A proline near the start of a helix sits at the centre of this site on the DUF5830 family protein from Halocatena, with nonpolar, acidic and basic side chains around it. All structures and binding outcomes described here are computational predictions rather than measurements.

Target sequence: MTDDPVELGVQLLERLEHAELSLAETIDRLETITTHPATTREILETAQTRGIIERDGDTVTPTEGQFLRFQSEVVTKDGEFTCRRCGATLSTGHFMRLPAGDHGPFGSTCIRKVTGRE

Starting minibinder, 93 residues: DDDAFDDDDDFDFDYDAAYAALMRGPRRTRRMRKALLSILLEDGLEDPDAVRARIRKKYGLSEKNADFVVDLASGFDEDMIPVYRDRLRAALQ

In the starting model, binder residues L72, F76, M80 and Y84 surround that proline, target P37, while binder V83 lies against target L23, A24 and I27. Binder Y15, D16 and Y19 meet target H36, T35 and E31. Salt bridges join binder R87 to target D28 and E31, and binder D77 and D79 to target R55. Each candidate is built from and compared with the incumbent, the best design so far.

## Candidate 1: F76L

The predicted effect of F76L is favorable for binding. Both side chains at this binder loop position contact target P37, and binder Y19 gains packing against target E31. The smaller leucine may let the neighbouring surfaces settle more closely. F76L is carried forward.

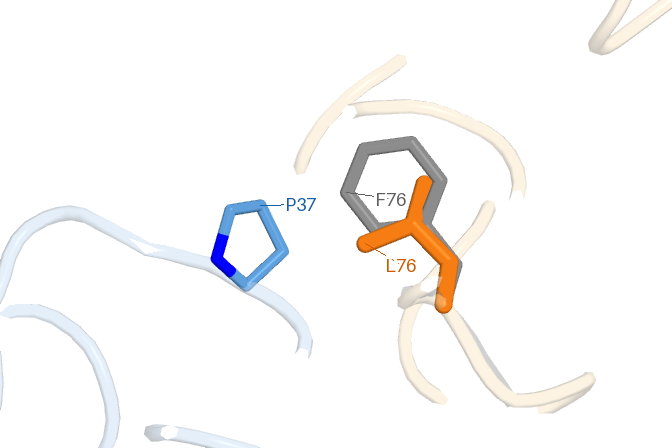
F76L beside target P37, with the old side chain in gray, the new one in orange and the target in blue. The close-ups each come from a single predicted structure, whose polar contacts are dashed; the text counts only contacts that most of the models share.

## Candidate 2: L76K, D77W

Given L76K and D77W, predicted binding drops sharply. In the incumbent's loop, L76 touches target P37, while D77 lies against target R41 and pairs with R55, despite the like charge of nearby E45. The candidate has no reliable bound model. A charge beside the proline or the loss of the acid could be responsible, and neither substitution is kept.

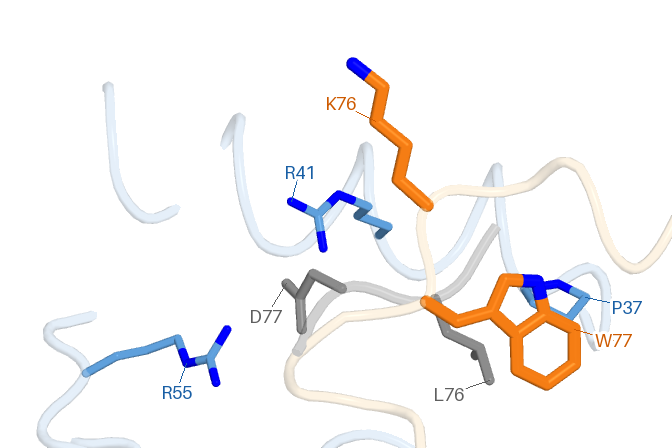
D77W and L76K with target P37, R41 and R55.

## Candidate 3: I55V, L72I, D79W

With I55V, L72I and D79W, the binder's modelled hold on the target tightens. In the loop, D79 forms a salt bridge with target R55 and touches G57. W79 instead spreads across target L23, L44, Q48 and R55 and hydrogen-bonds to the G57 backbone. Binder D77 also loses its bridge to R55. Binder position 72 in helix 4 still touches target P37, and position 55 in helix 3 has no stable contact either way. The broad indole surface is the likeliest source of the gain, though it is not tested alone. All three substitutions enter the incumbent.

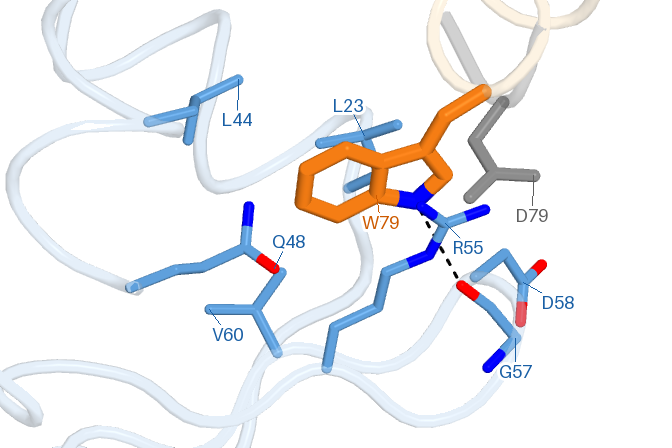
D79W among target L23, L44, Q48, R55, G57 and V60.

## Candidate 4: L76F, M80G

The computed effect of L76F with M80G is strongly unfavorable, and the incumbent stands. Binder L76 contacts target P37, and M80 in helix 5 rests on target T40 and R41, but the candidate cannot be placed with confidence. Glycine removes the methionine side chain and may weaken the helix, while L76F reverses an earlier gain.

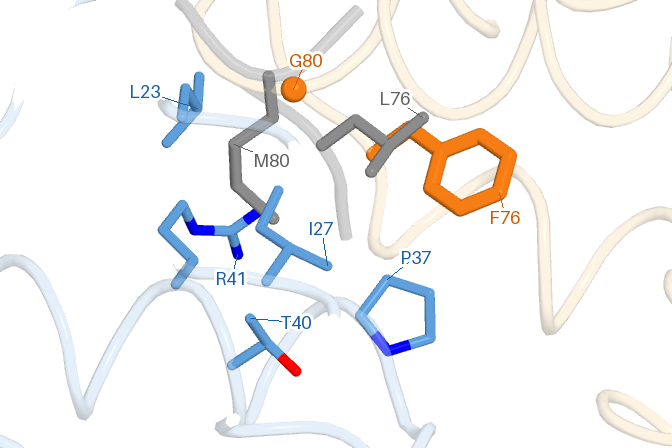
M80G and L76F with target L23, I27, P37, T40 and R41.

## Candidate 5: Y19K, Y84W, R87L

Given Y19K, Y84W and R87L, expected binding falls steeply. In the incumbent, Y19 in helix 1 hydrogen-bonds to target E31 and lies against T35. In helix 5, Y84 touches target I27 and R87 pairs with target D28 and E31. Leucine cannot form those salt bridges, but with three changes and no dependable complex the cause stays open. The set is discarded.

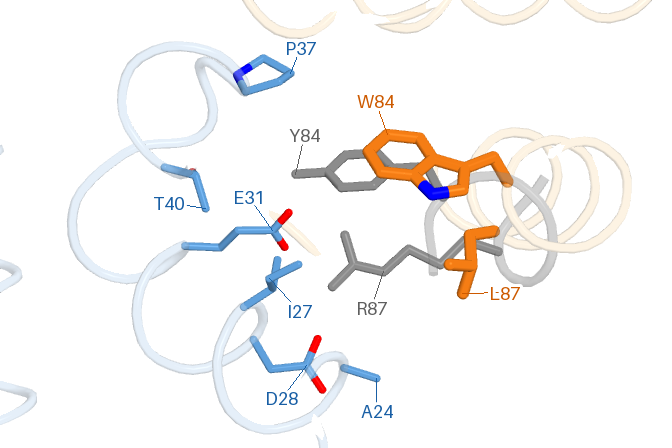
R87L and Y84W, laid onto the incumbent's pose, near target I27, D28, E31 and P37.

## Candidate 6: Y15W, Y19Q, R87N

With Y15W, Y19Q and R87N, the predicted hold loosens greatly, and none is retained. The substitutions alter binder Y15, which lies against target T35 and H36, and both binder side chains that bond to target E31. No trustworthy pose results. The shorter, neutral amides may be unable to replace those bonds.

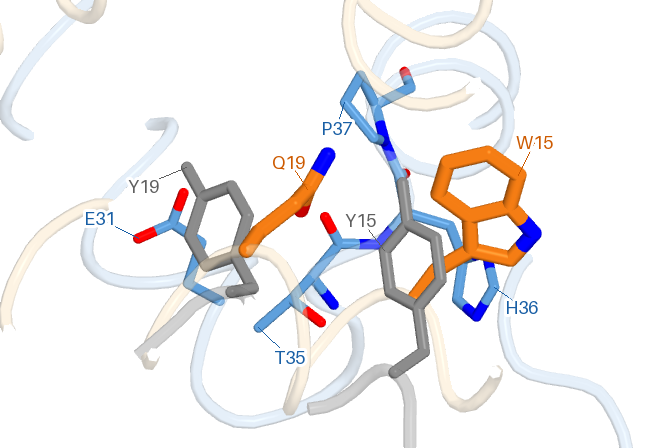
Y19Q and Y15W, superposed on the incumbent's pose, with target E31, T35, H36 and P37.

## Candidate 7: S74E, G75W

The modelled effect of S74E and G75W is highly unfavorable. Position 74 in helix 4 only grazes target R41 with either side chain. G75 makes a backbone hydrogen bond to R41, whereas W75 lies against target P37 and A38. Binder Y15, Y19 and Y84 lose packing against target T35, E31 and I27, respectively, which suggests that the bulky ring displaces the binder. The incumbent remains.

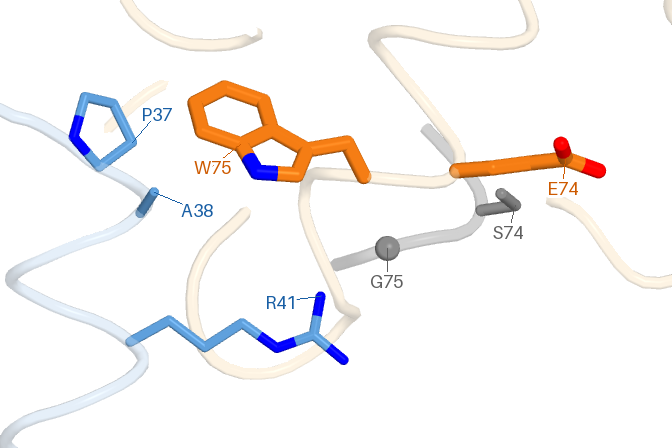
G75W and S74E near target P37, A38 and R41, with the old binder laid onto the new pose.

## Candidate 8: Y15R, L76F, R87F

Computed binding drops markedly given Y15R, L76F and R87F, so the candidate is set aside. Its placement is too uncertain to assign contacts. Phenylalanine cannot reproduce the charge pairing of binder R87 with target D28 and E31, although altered packing of position 15 on target T35 and H36, or of 76 on P37, may also contribute.

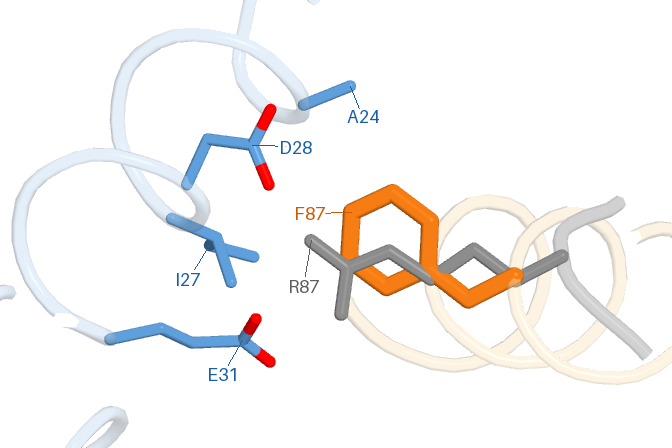
R87F with target A24, I27, D28 and E31.

## Candidate 9: D1P, A20R

With D1P and A20R, the hold is predicted to tighten. Binder position 1 has no lasting target contact before or after. A20 in helix 1 also has none, but R20 hydrogen-bonds to the backbone of target E31. This bond plausibly outweighs the nearby positive charge of target R84 and the loss of binder Y15 packing on target T35, though a contribution from D1P cannot be excluded. Both are carried forward.

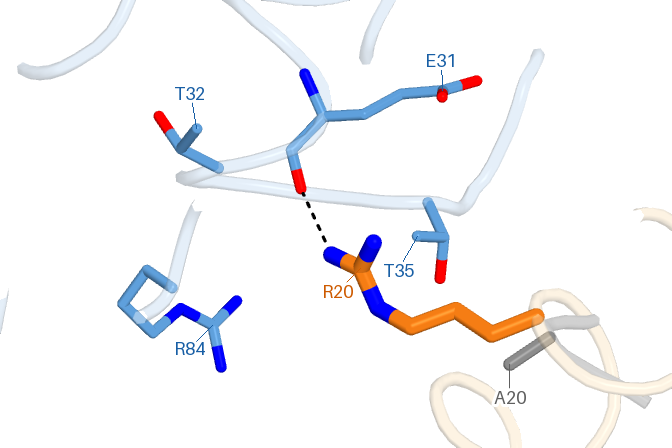
A20R with target E31, T32, T35 and R84.

## Candidate 10: Y19N, L76Y, Y84F

The predicted effect of Y19N, L76Y and Y84F is very unfavorable. N19 touches target T35 and bonds to its backbone but lacks the tyrosine's contacts with E31. Y76 and F84 still meet target P37 and I27, respectively. Binder D16 gains a bond to the T35 backbone and M80 gains contact with P37, while I72 leaves P37 and W79 loses target Q48 and V60. The rearranged interface apparently fits less well and is not adopted.

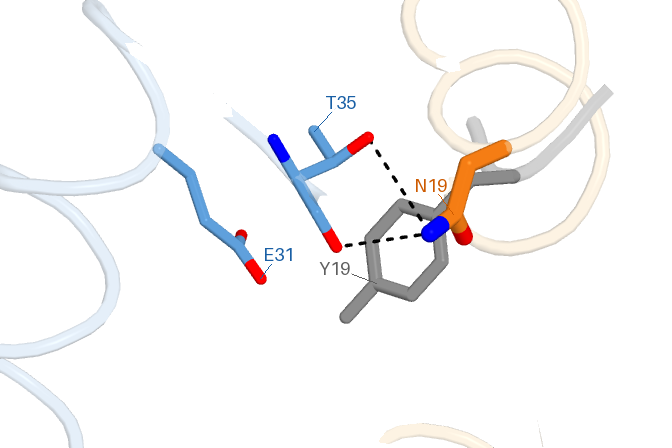
Y19N with target E31 and T35.

## Candidate 11: Y19R

Given Y19R alone, modelled binding drops sharply, and the incumbent keeps its tyrosine. No reliable pose remains, even though arginine could in principle pair with target E31. The position appears to need the tyrosine's combination of packing against E31 and T35 and a well-placed hydrogen bond.

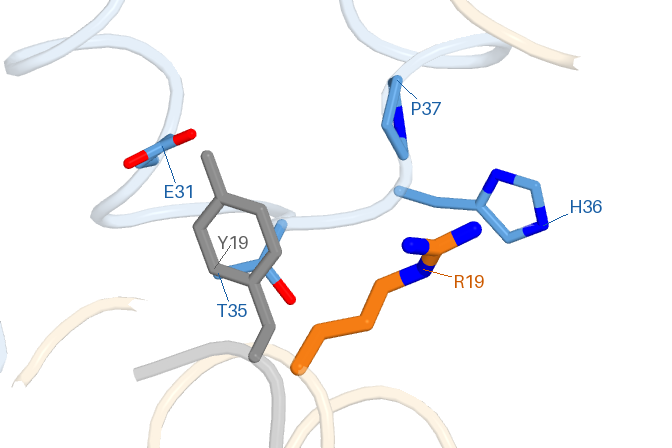
Y19R with target E31, T35, H36 and P37.

## Candidate 12: E63R

With E63R, the expected hold is essentially unchanged. Neither side chain at this helix 4 position makes a stable target contact, which probably explains why reversing the charge matters little. The incumbent retains E63.

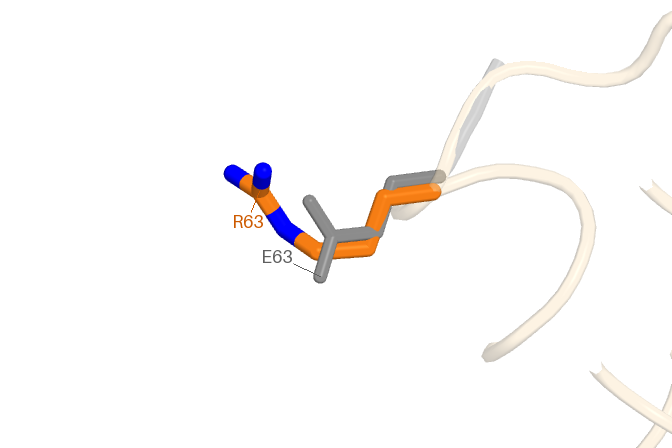
E63R, with no target residue near enough to be drawn.

## Candidate 13: Y15F, L76A

The computed effect of Y15F with L76A is strongly unfavorable, and both are dropped. In the incumbent, Y15 touches target H36 and P37, and L76 also covers P37. The candidate has no confidently placed interface. Alanine may be too short to cover the proline, but the loss of the tyrosine hydroxyl could matter too.

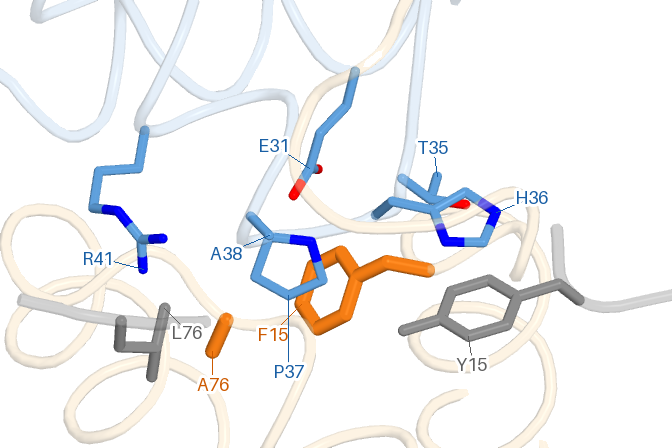
Y15F and L76A, laid onto the incumbent's pose, around target T35, H36, P37 and R41.

## Candidate 14: Y19R, D77W, R87H

Predicted binding falls far below the incumbent's given Y19R, D77W and R87H, and no credible complex emerges. Y19R is already damaging alone. D77W also replaces the acid lying against target R41, and the shorter, mostly neutral histidine is unlikely to bridge target D28 and E31. None is kept.

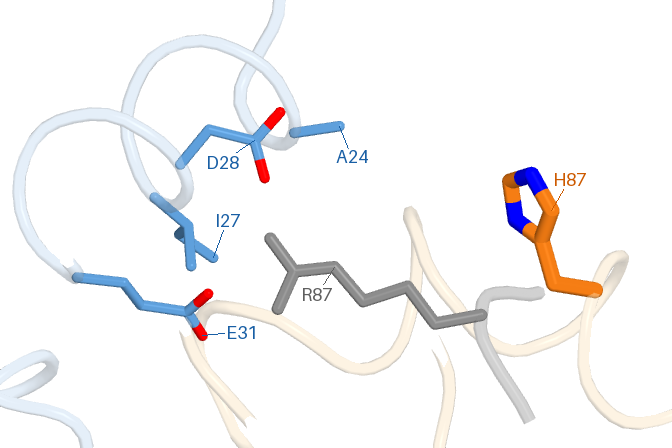
R87H, superposed on the incumbent's pose, with target A24, I27, D28 and E31.

## Candidate 15: I72L, R87N

With I72L and R87N, the modelled hold loosens greatly. L72 still touches target P37, but N87 loses the salt bridges to target D28 and E31 and finds no stable replacement. Binder W79 loses target Q48 and V60, while binder D77 gains a bridge to target R41. Removal of the arginine is the likelier cause, although it is not isolated. The incumbent stands.

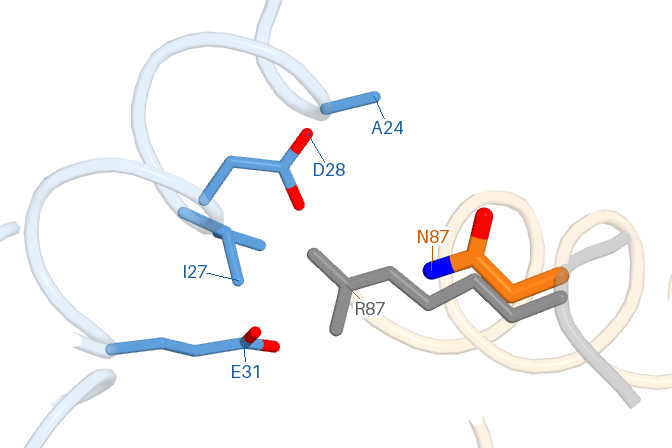
R87N with target A24, I27, D28 and E31.

## Candidate 16: D86E

The predicted effect of D86E is highly unfavorable, and it is not carried forward. Binder D86 in helix 5 has no stable target contact, yet lengthening it by one methylene leaves no reliable pose. The contacts do not explain this result.

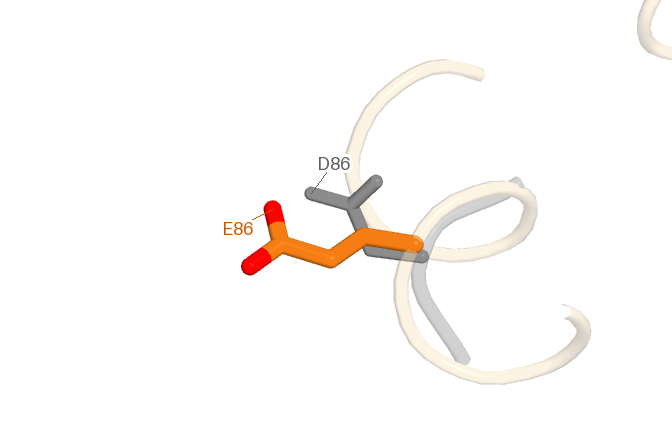
D86E, laid onto the incumbent's pose, with no target residue close enough to show.

## Candidate 17: R20Y, I72V

Given R20Y and I72V, computed binding drops steeply. Y20 only brushes target E31 and T35, without the arginine's bond to the E31 backbone, and the shorter V72 loses steady contact with target P37. Either loss could account for the outcome, and neither substitution is retained.

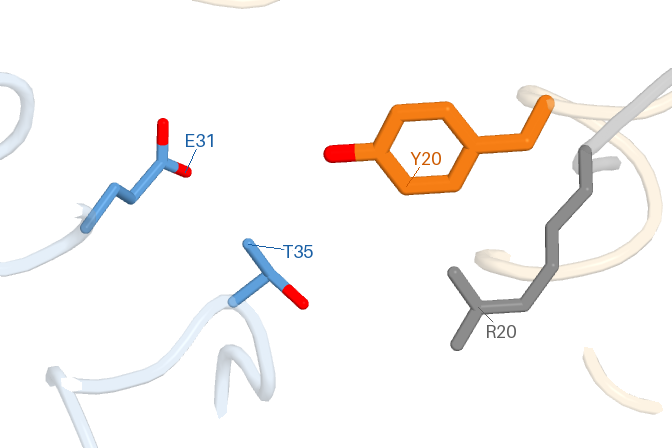
R20Y near target E31 and T35, with the old binder laid onto the new pose.

## Final design and site preferences

The best design is candidate 9, which carries D1P, A20R, I55V, L72I, F76L and D79W. It is predicted to bind far better than the start, with a confidently modelled interface.

Final sequence: PDDAFDDDDDFDFDYDAAYRALMRGPRRTRRMRKALLSILLEDGLEDPDAVRARVRKKYGLSEKNADFVVDIASGLDEWMIPVYRDRLRAALQ

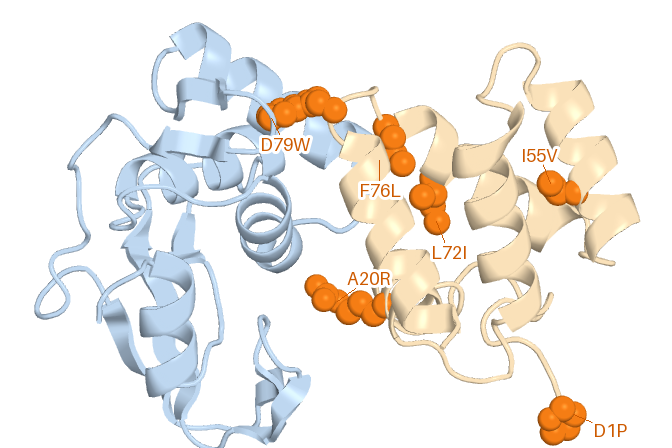
The final complex, with the target in pale blue, the binder in pale orange and the side chains that differ from the start as orange spheres.

The predictions favor close nonpolar packing around target P37, supplied by binder I72, L76 and the ring of Y15, with a small G75 whose backbone bonds to target R41. They also favor a large aromatic at binder position 79, over target L23, L44, Q48, R55 and V60, even at the cost of salt bridges. Binder M80, V83 and Y84 extend the packing across target T40, R41, L23, A24 and I27. Around target E31, the preferred binder residues are tyrosine at 19, arginine at 20 to reach the backbone, and arginine at 87 to pair with both D28 and E31.

The predictions disfavor Y19R and D86E individually. On evidence from combined substitutions, they also argue against removing the charge at binder position 87, adding bulk at 75 or 77, shortening 72, 76 or 80, and placing a charge at 76, where leucine is also preferred to an aromatic ring.